Engineer: The target is a lipocalin-like domain-containing protein from Mesoflavibacter, and the site lies mostly on its strands, with a few loop residues. The binder is an antibody Fv.

Target: MYFNRLLLVLLCFTLWSCSNDDDNTTTDNNILIGKWLRSDYDNTYEHSIHFEDNDFGYTADKHTTAEGIVSTAISFDWSVSNNKITLVFDSHTIISNYSFTENGNLIINDLSTLEFIKQ

Starting design: VH: QVQLVQSGAEVKKPGASVKVSCKASGYNINFYSINWVRQATGQGLEWMGWMNLRGGFTGYAQKFQGRVTMTRNTSISTAYMELSSLRSEDTAVYYCARDVLPYLFSFDHAMGVWGQGTTVTVSS VL: QSVLTQPPSVSAAPGQKVTISCSGSSSNIGYFDVYWYQQLPGTAPKLLIYSNDERPSGIPDRFSGSKSGTSATLGITGLQTGDEADYYCGTSDISLNGDAVFGGGTKLTVL

Modelled complex:
């Protein structure tokens, strides 16, 4: 059995909050943790970006078809420093400015022109 | 060099469990998934499931659901497949294999790198 | 029984061309990309083709793949005695929740 649902990925990680090792750079880390849905979603397609503890993250594409849901996900390592987010994929690295809109939506300038909505 | 090195041959009695290891090297294990595939003598290939080492995300073939457990120890770059309630029909060579593409999750299981295989014999 | 159907054997002389067919259904080859493996006796499978027609690094261009509808084909030109092996097609099947499925294999004999 494979899992097309992203919820199981969240259950595979231990609660990071049991470790007390914060500094000021973790404030944006805490805000970023979670699922962010790209604003162009519709009934058949969603693109999301997920930030997890321990530098782990992934992008996911979800397609809803007549036969069911077909999903893919690509992992990255991530960090934030000096108002930039770094996403390290197997084949390439994105270093980008990022910001939050008044509504709390995430913009990652060199990743997408579209806003990401916290879920 | 990208390599998958498996544990040695096992002889088991019916009802026992077997745990096969697969040590990965030569690539960034955080970006790729490991599959498990078995092959009985003179038979074709049978997919058992996959696991992503970084996230611990798994998918098991329906035939093996409830009997197979895939785990990992990321500090030593090693994946494990455990098959319980063994029967004589489980006698096979068990392979680990890495997907060619760096997906955390996908239906595309083209396997570019294979371990050498682990023979598991189940007999009374 | 294998989900994907392959001829049990094919043969051709050195230097010739052979094709190996793989027949499936709308739930597998009709939905997902096809890949091909070569398995020499006593060894693990080796990936020859993925994404229907892509070759991994190190696979010579005399190996080719194609897909049409619910069928796929592996082509091998310039046959060498070292090509004598079992060949398996594979894909995924949505009716089996995306499980990987394989053909039963084709034994290639180079005469």

Analyst: Every structure and outcome here is computed, not measured. Numbering is sequential along each chain; binder residues are marked VH or VL, and unmarked residues are the target's. The site centres on the strand from Gly68 to Asp77, with Phe56, Tyr58 and Asp90 nearby.

Engineer: What does VH Y32N + VH G56N + VL I94Q do?

Analyst: It ranks far worse than the start. VH Tyr32 hydrogen-bonds to Asp90 and VL Ile94 rests against Glu67, while VH Gly56 has no stable contact. The mutant cannot be placed reliably, and no single change can be blamed.

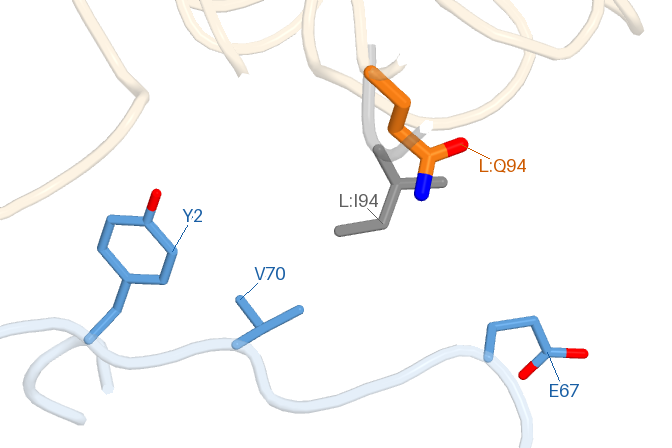
VL I94Q near Glu67 and Val70, with the old side chain gray, the new one orange and target residues blue. Only one of the repeated predictions is pictured each time, with dashes for its possible hydrogen bonds; the description keeps to bonds found in a majority of the models.

Engineer: And VH G55V?

Analyst: Predicted affinity increases. Glycine only grazes Phe56, whereas valine packs against it, probably burying more of the nonpolar ring. This becomes the best design so far, the base for further changes.

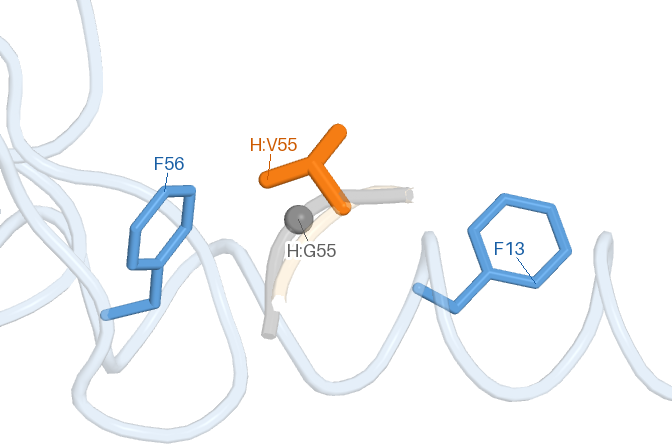
VH G55V beside Phe56.

Engineer: How does VH L104V fare?

Analyst: It is a large predicted loss. VH Leu104 contacts Phe56, Tyr58, Ala73, Ile74 and Ser75, and its backbone hydrogen-bonds to that of Ala73. With valine, the binding geometry is uncertain. A shorter side chain, branched next to the backbone, may be unable to fill this patch.

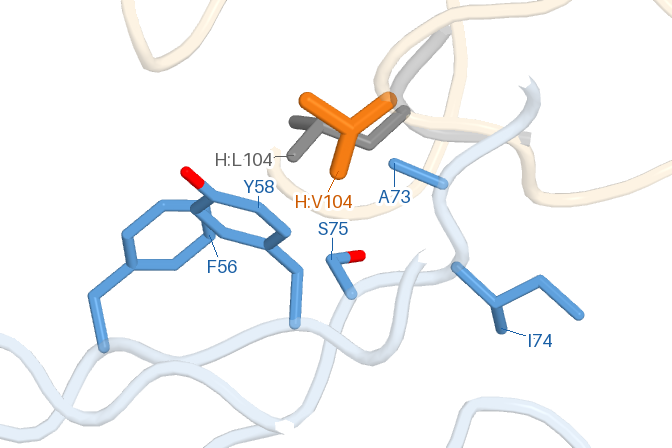
VH L104V among Phe56, Tyr58, Ala73, Ile74 and Ser75.

Engineer: What about VH F105Y + VL F32W?

Analyst: It ranks about the same and is not kept. VH Tyr105 retains phenylalanine's Ser71 contact and backbone bond to Ala73, adding packing against Thr72 and Ala73. Either ring at VL 32 meets Val70. The binder shifts: VH Ser106 reaches Thr72, but VH Leu104 leaves Ile74, and VL Tyr31 leaves Thr65 and Glu67. These may cancel out.

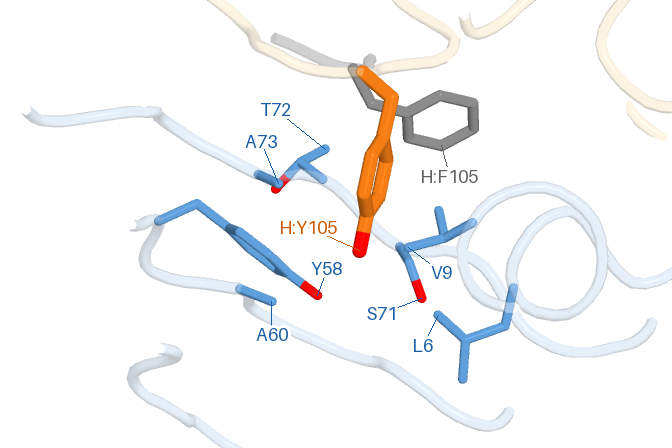
VH F105Y near Ser71, Thr72 and Ala73, with the old binder laid onto the new pose.

Engineer: What comes of VH N30Q + VH Y32R + VH L104Y?

Analyst: By the model, it is far less likely to bind. The original residues supply a backbone hydrogen bond to Ser75, the bond to Asp90 and the packing around Phe56 and Tyr58. No dependable arrangement emerges for the mutant. Tyrosine might crowd leucine's space, but the effects cannot be separated.

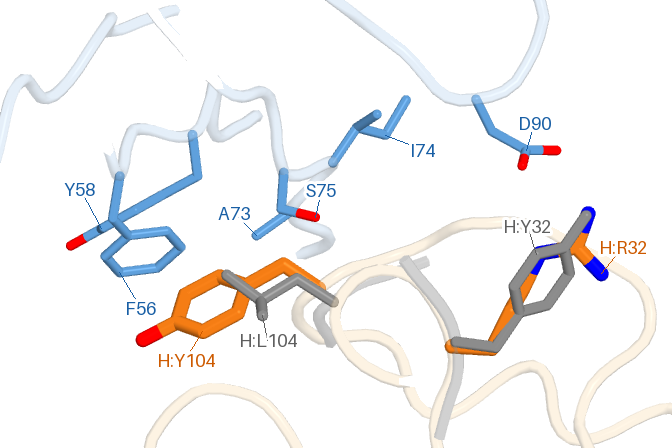
VH L104Y + VH Y32R near Phe56, Tyr58 and Asp90, with the mutant laid onto the earlier design's pose.

Engineer: And VH D99T + VH F107P + VL D33G?

Analyst: That is a predicted gain, and all three changes are kept. VH Pro107 contacts Thr72, whereas phenylalanine meets Val70. The binder shifts, bringing VH Phe105 against Thr72 and Ala73 and VH Ser106 against Thr72, while VH Leu104 loses Ile74 and VL Tyr31 loses Thr65 and Glu67. Neither aspartate nor its replacement has a stable target contact. Proline may stiffen CDR-H3, or less negative charge may suit this acidic site.

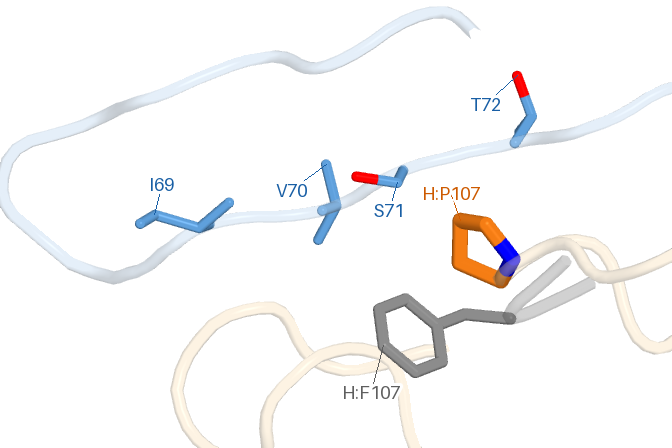
VH F107P beside Val70, Ser71 and Thr72.

Engineer: How about VH Y103E + VH S106H?

Analyst: Predicted affinity decreases sharply. VH Tyr103 lies against Ile74 and VH Ser106 against Thr72. Glutamate merely brushes Ala73, and histidine hardly reaches Ser71 and Thr72. Lost packing is a plausible cause, as is added negative charge.

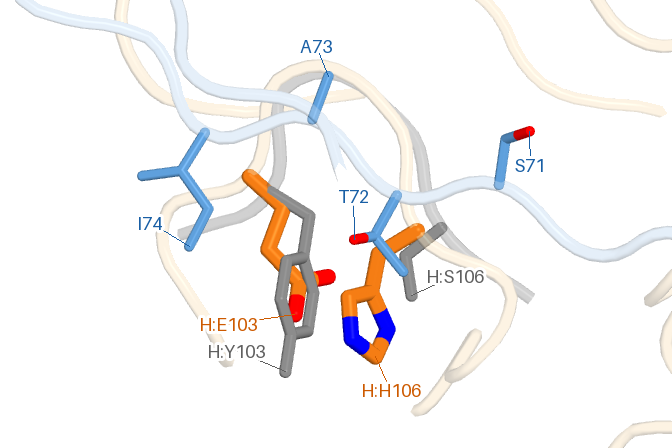
VH Y103E + VH S106H along Ser71 to Ile74.

Engineer: What does VH L101N + VH F105G do?

Analyst: It is predicted to bind more tightly and becomes the best design so far. VH Gly105 gives up the ring's packing against Ser71, Thr72 and Ala73 but keeps the backbone bond to Ala73. VH 101 has no stable contact either way. Hydrogen bonds appear from VH Arg54 to Ser75 and from VH Ser106 to Thr72, and VH Phe57 meets Tyr58. Either change might help the loop settle.

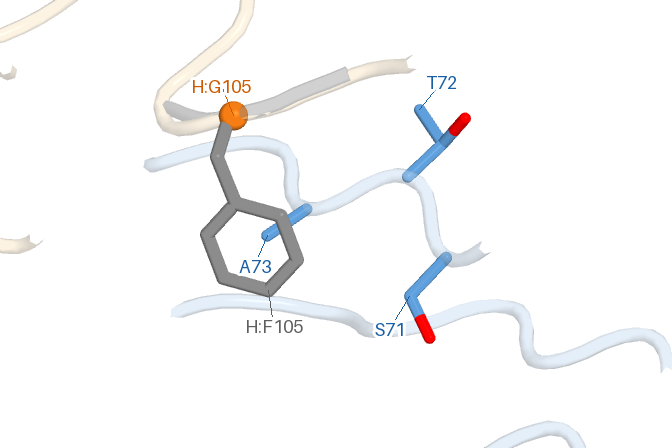
VH F105G beside Ser71, Thr72 and Ala73.

Engineer: And VH F31L?

Analyst: This mutant ranks far worse. Phenylalanine spans Ser75, Phe89 and Asp90, while leucine reaches only Asp90. VH Arg54 also loses its hydrogen bonds to Ser75 and Phe76, and VH Ser106 its bond to Thr72. The broad, flat ring seems to brace the wider interface.

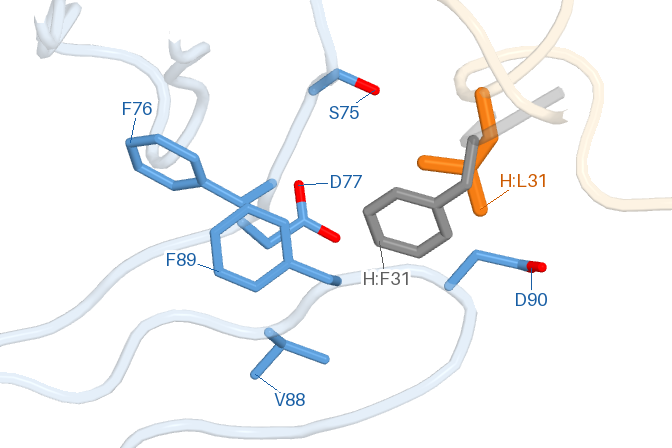
VH F31L near Ser75, Phe89 and Asp90.

Engineer: What about VH L104I + VH S106N + VH P107M?

Analyst: The predicted loss is large. Isoleucine keeps Tyr58 and Ala73 but loses Phe56 and Ser75. Asparagine trades Thr72 for Val70 and hydrogen bonds to the Ser71 backbone. Methionine extends proline's contact, now with Val70, to His63, Ser71 and Thr72. Despite further packing gained elsewhere, VH Arg54 loses its bonds to Ser75 and Phe76, and VH Tyr103 leaves Thr72. Isoleucine branches early, like valine, which may matter more than the added contacts.

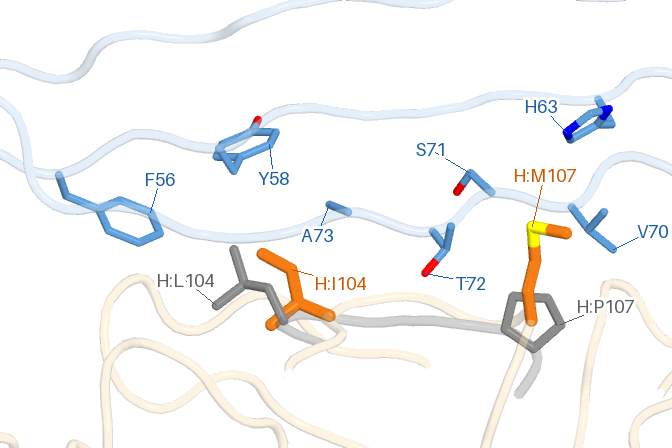
VH L104I + VH P107M near Phe56, Tyr58, His63 and Val70.

Engineer: How does VL N97L fare?

Analyst: Predicted affinity is essentially unchanged, so asparagine stays. Its hydrogen bond to the Ile69 backbone gives way to leucine resting on Gly68. VH Phe57 loses Tyr58, and VH Pro107 and VL Phe32 lose Val70. The contacts do not explain why this costs so little.

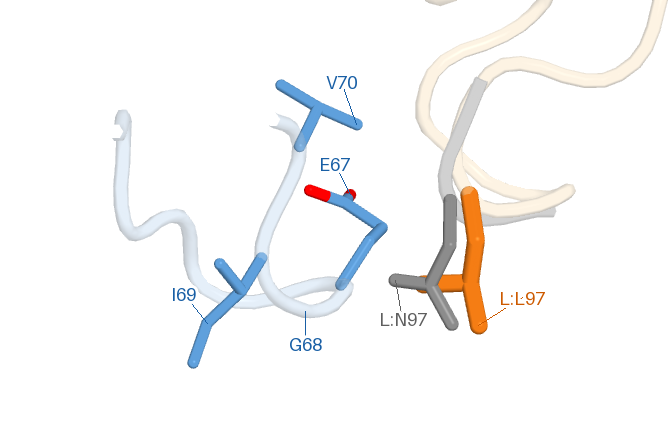
VL N97L beside Gly68 and Ile69.

Engineer: And VH F31L + VH Y32A + VH Y103F?

Analyst: It is predicted to bind much more weakly. The original rings cover Ser75, Phe89, Asp90, Thr72 and Ile74, and the mutant has no trustworthy placement. VH F31L is damaging alone, so this says little about the other two changes.

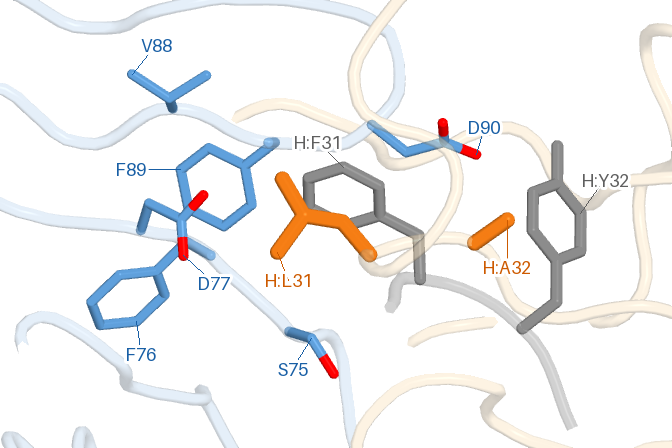
VH F31L + VH Y32A near Ser75, Phe89 and Asp90.

Engineer: What comes of VH R54L + VH G105R + VH P107Y?

Analyst: It ranks much worse. VH Arg54 lies against Phe56, hydrogen-bonds to Ser75 and the Phe76 backbone, and forms a salt bridge with Asp77. VH Gly105 bonds to Ala73, and VH Pro107 touches Val70. The new contacts are uncertain. Leucine cannot supply arginine's polar interactions, though the two bulkier replacements may also interfere.

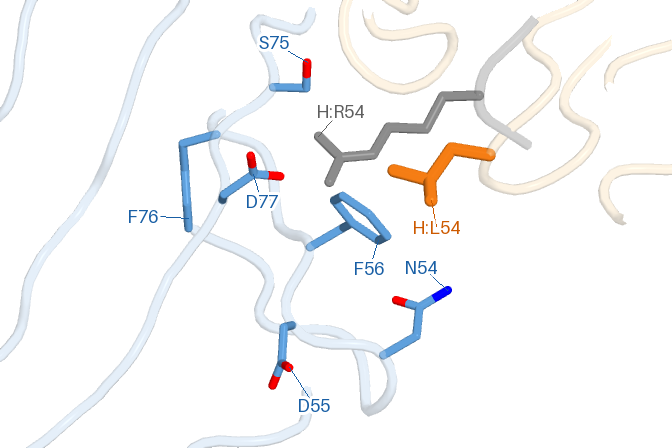
VH R54L near Phe56, Ser75, Phe76 and Asp77.

Engineer: How about VH Y32K + VH R54E + VL G98S?

Analyst: Binding is far less likely, by the model. VH Tyr32 and VH Arg54 engage Asp90 and Asp77, while VL Gly98 only skims Val70. Where the mutant sits is unclear. Glutamate could repel Asp77, but that change is not isolated.

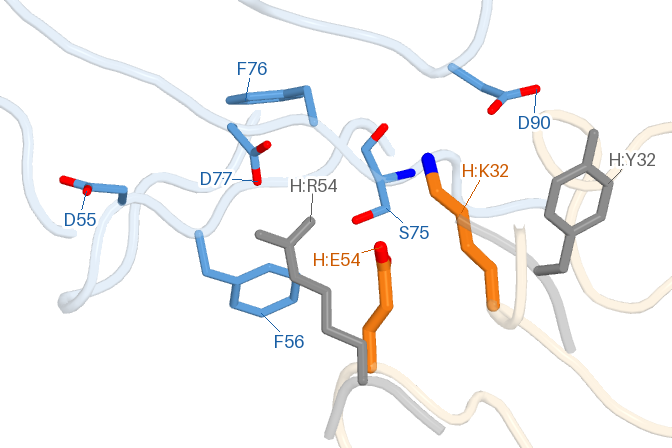
VH R54E + VH Y32K near Asp77 and Asp90, with the mutant laid onto the earlier design's pose.

Engineer: And VH G105H?

Analyst: It ranks about level, and glycine stays. Histidine preserves the backbone bond to Ala73 and adds packing and a hydrogen bond with Ser71. The backbone pairing may matter more here than side-chain contacts.

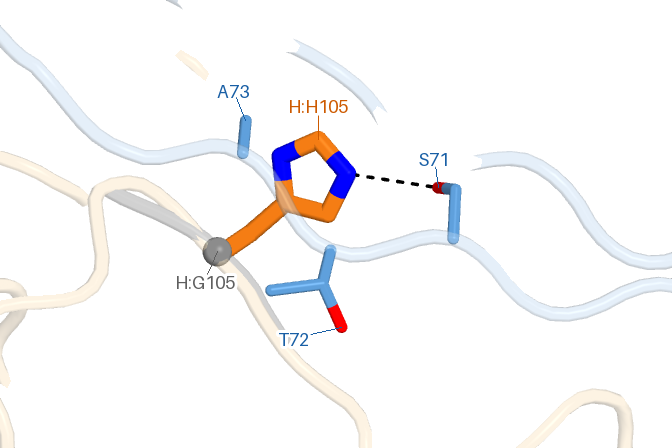
VH G105H beside Ser71, Thr72 and Ala73.

Engineer: Which design is best overall?

Analyst: The one carrying VH G55V + VH D99T + VH L101N + VH F105G + VH F107P + VL D33G. It ranks far better than the start, and its interface is predicted with confidence.

Final design: VH: QVQLVQSGAEVKKPGASVKVSCKASGYNINFYSINWVRQATGQGLEWMGWMNLRVGFTGYAQKFQGRVTMTRNTSISTAYMELSSLRSEDTAVYYCARTVNPYLGSPDHAMGVWGQGTTVTVSS VL: QSVLTQPPSVSAAPGQKVTISCSGSSSNIGYFGVYWYQQLPGTAPKLLIYSNDERPSGIPDRFSGSKSGTSATLGITGLQTGDEADYYCGTSDISLNGDAVFGGGTKLTVL

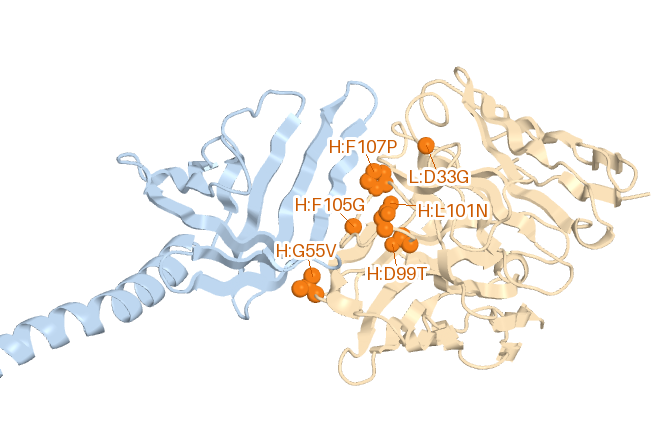
The final complex, with the target pale blue, the binder pale orange and side chains that differ from the start as orange spheres.

Engineer: What does this target want from a binder?

Analyst: The predictions favor a CDR-H3 whose backbone pairs with Ala73 through VH 104 and VH 105. Single changes support leucine at VH 104 against Phe56 and Tyr58, an aromatic ring at VH 31 by Phe89, and a small hydrophobic side chain at VH 55 on Phe56.

Combined changes suggest, less firmly, keeping VH Arg54 for Asp77, VH Tyr32 for Asp90, VH Tyr103 for Ile74, and compact VH Ser106 and VH Pro107 along the strand. VH 105 accepts glycine or histidine, and VL 97 asparagine or leucine. The predictions argue against early branching at VH 104, losing the VH 31 ring and, tentatively, adding negative charge facing this acidic site.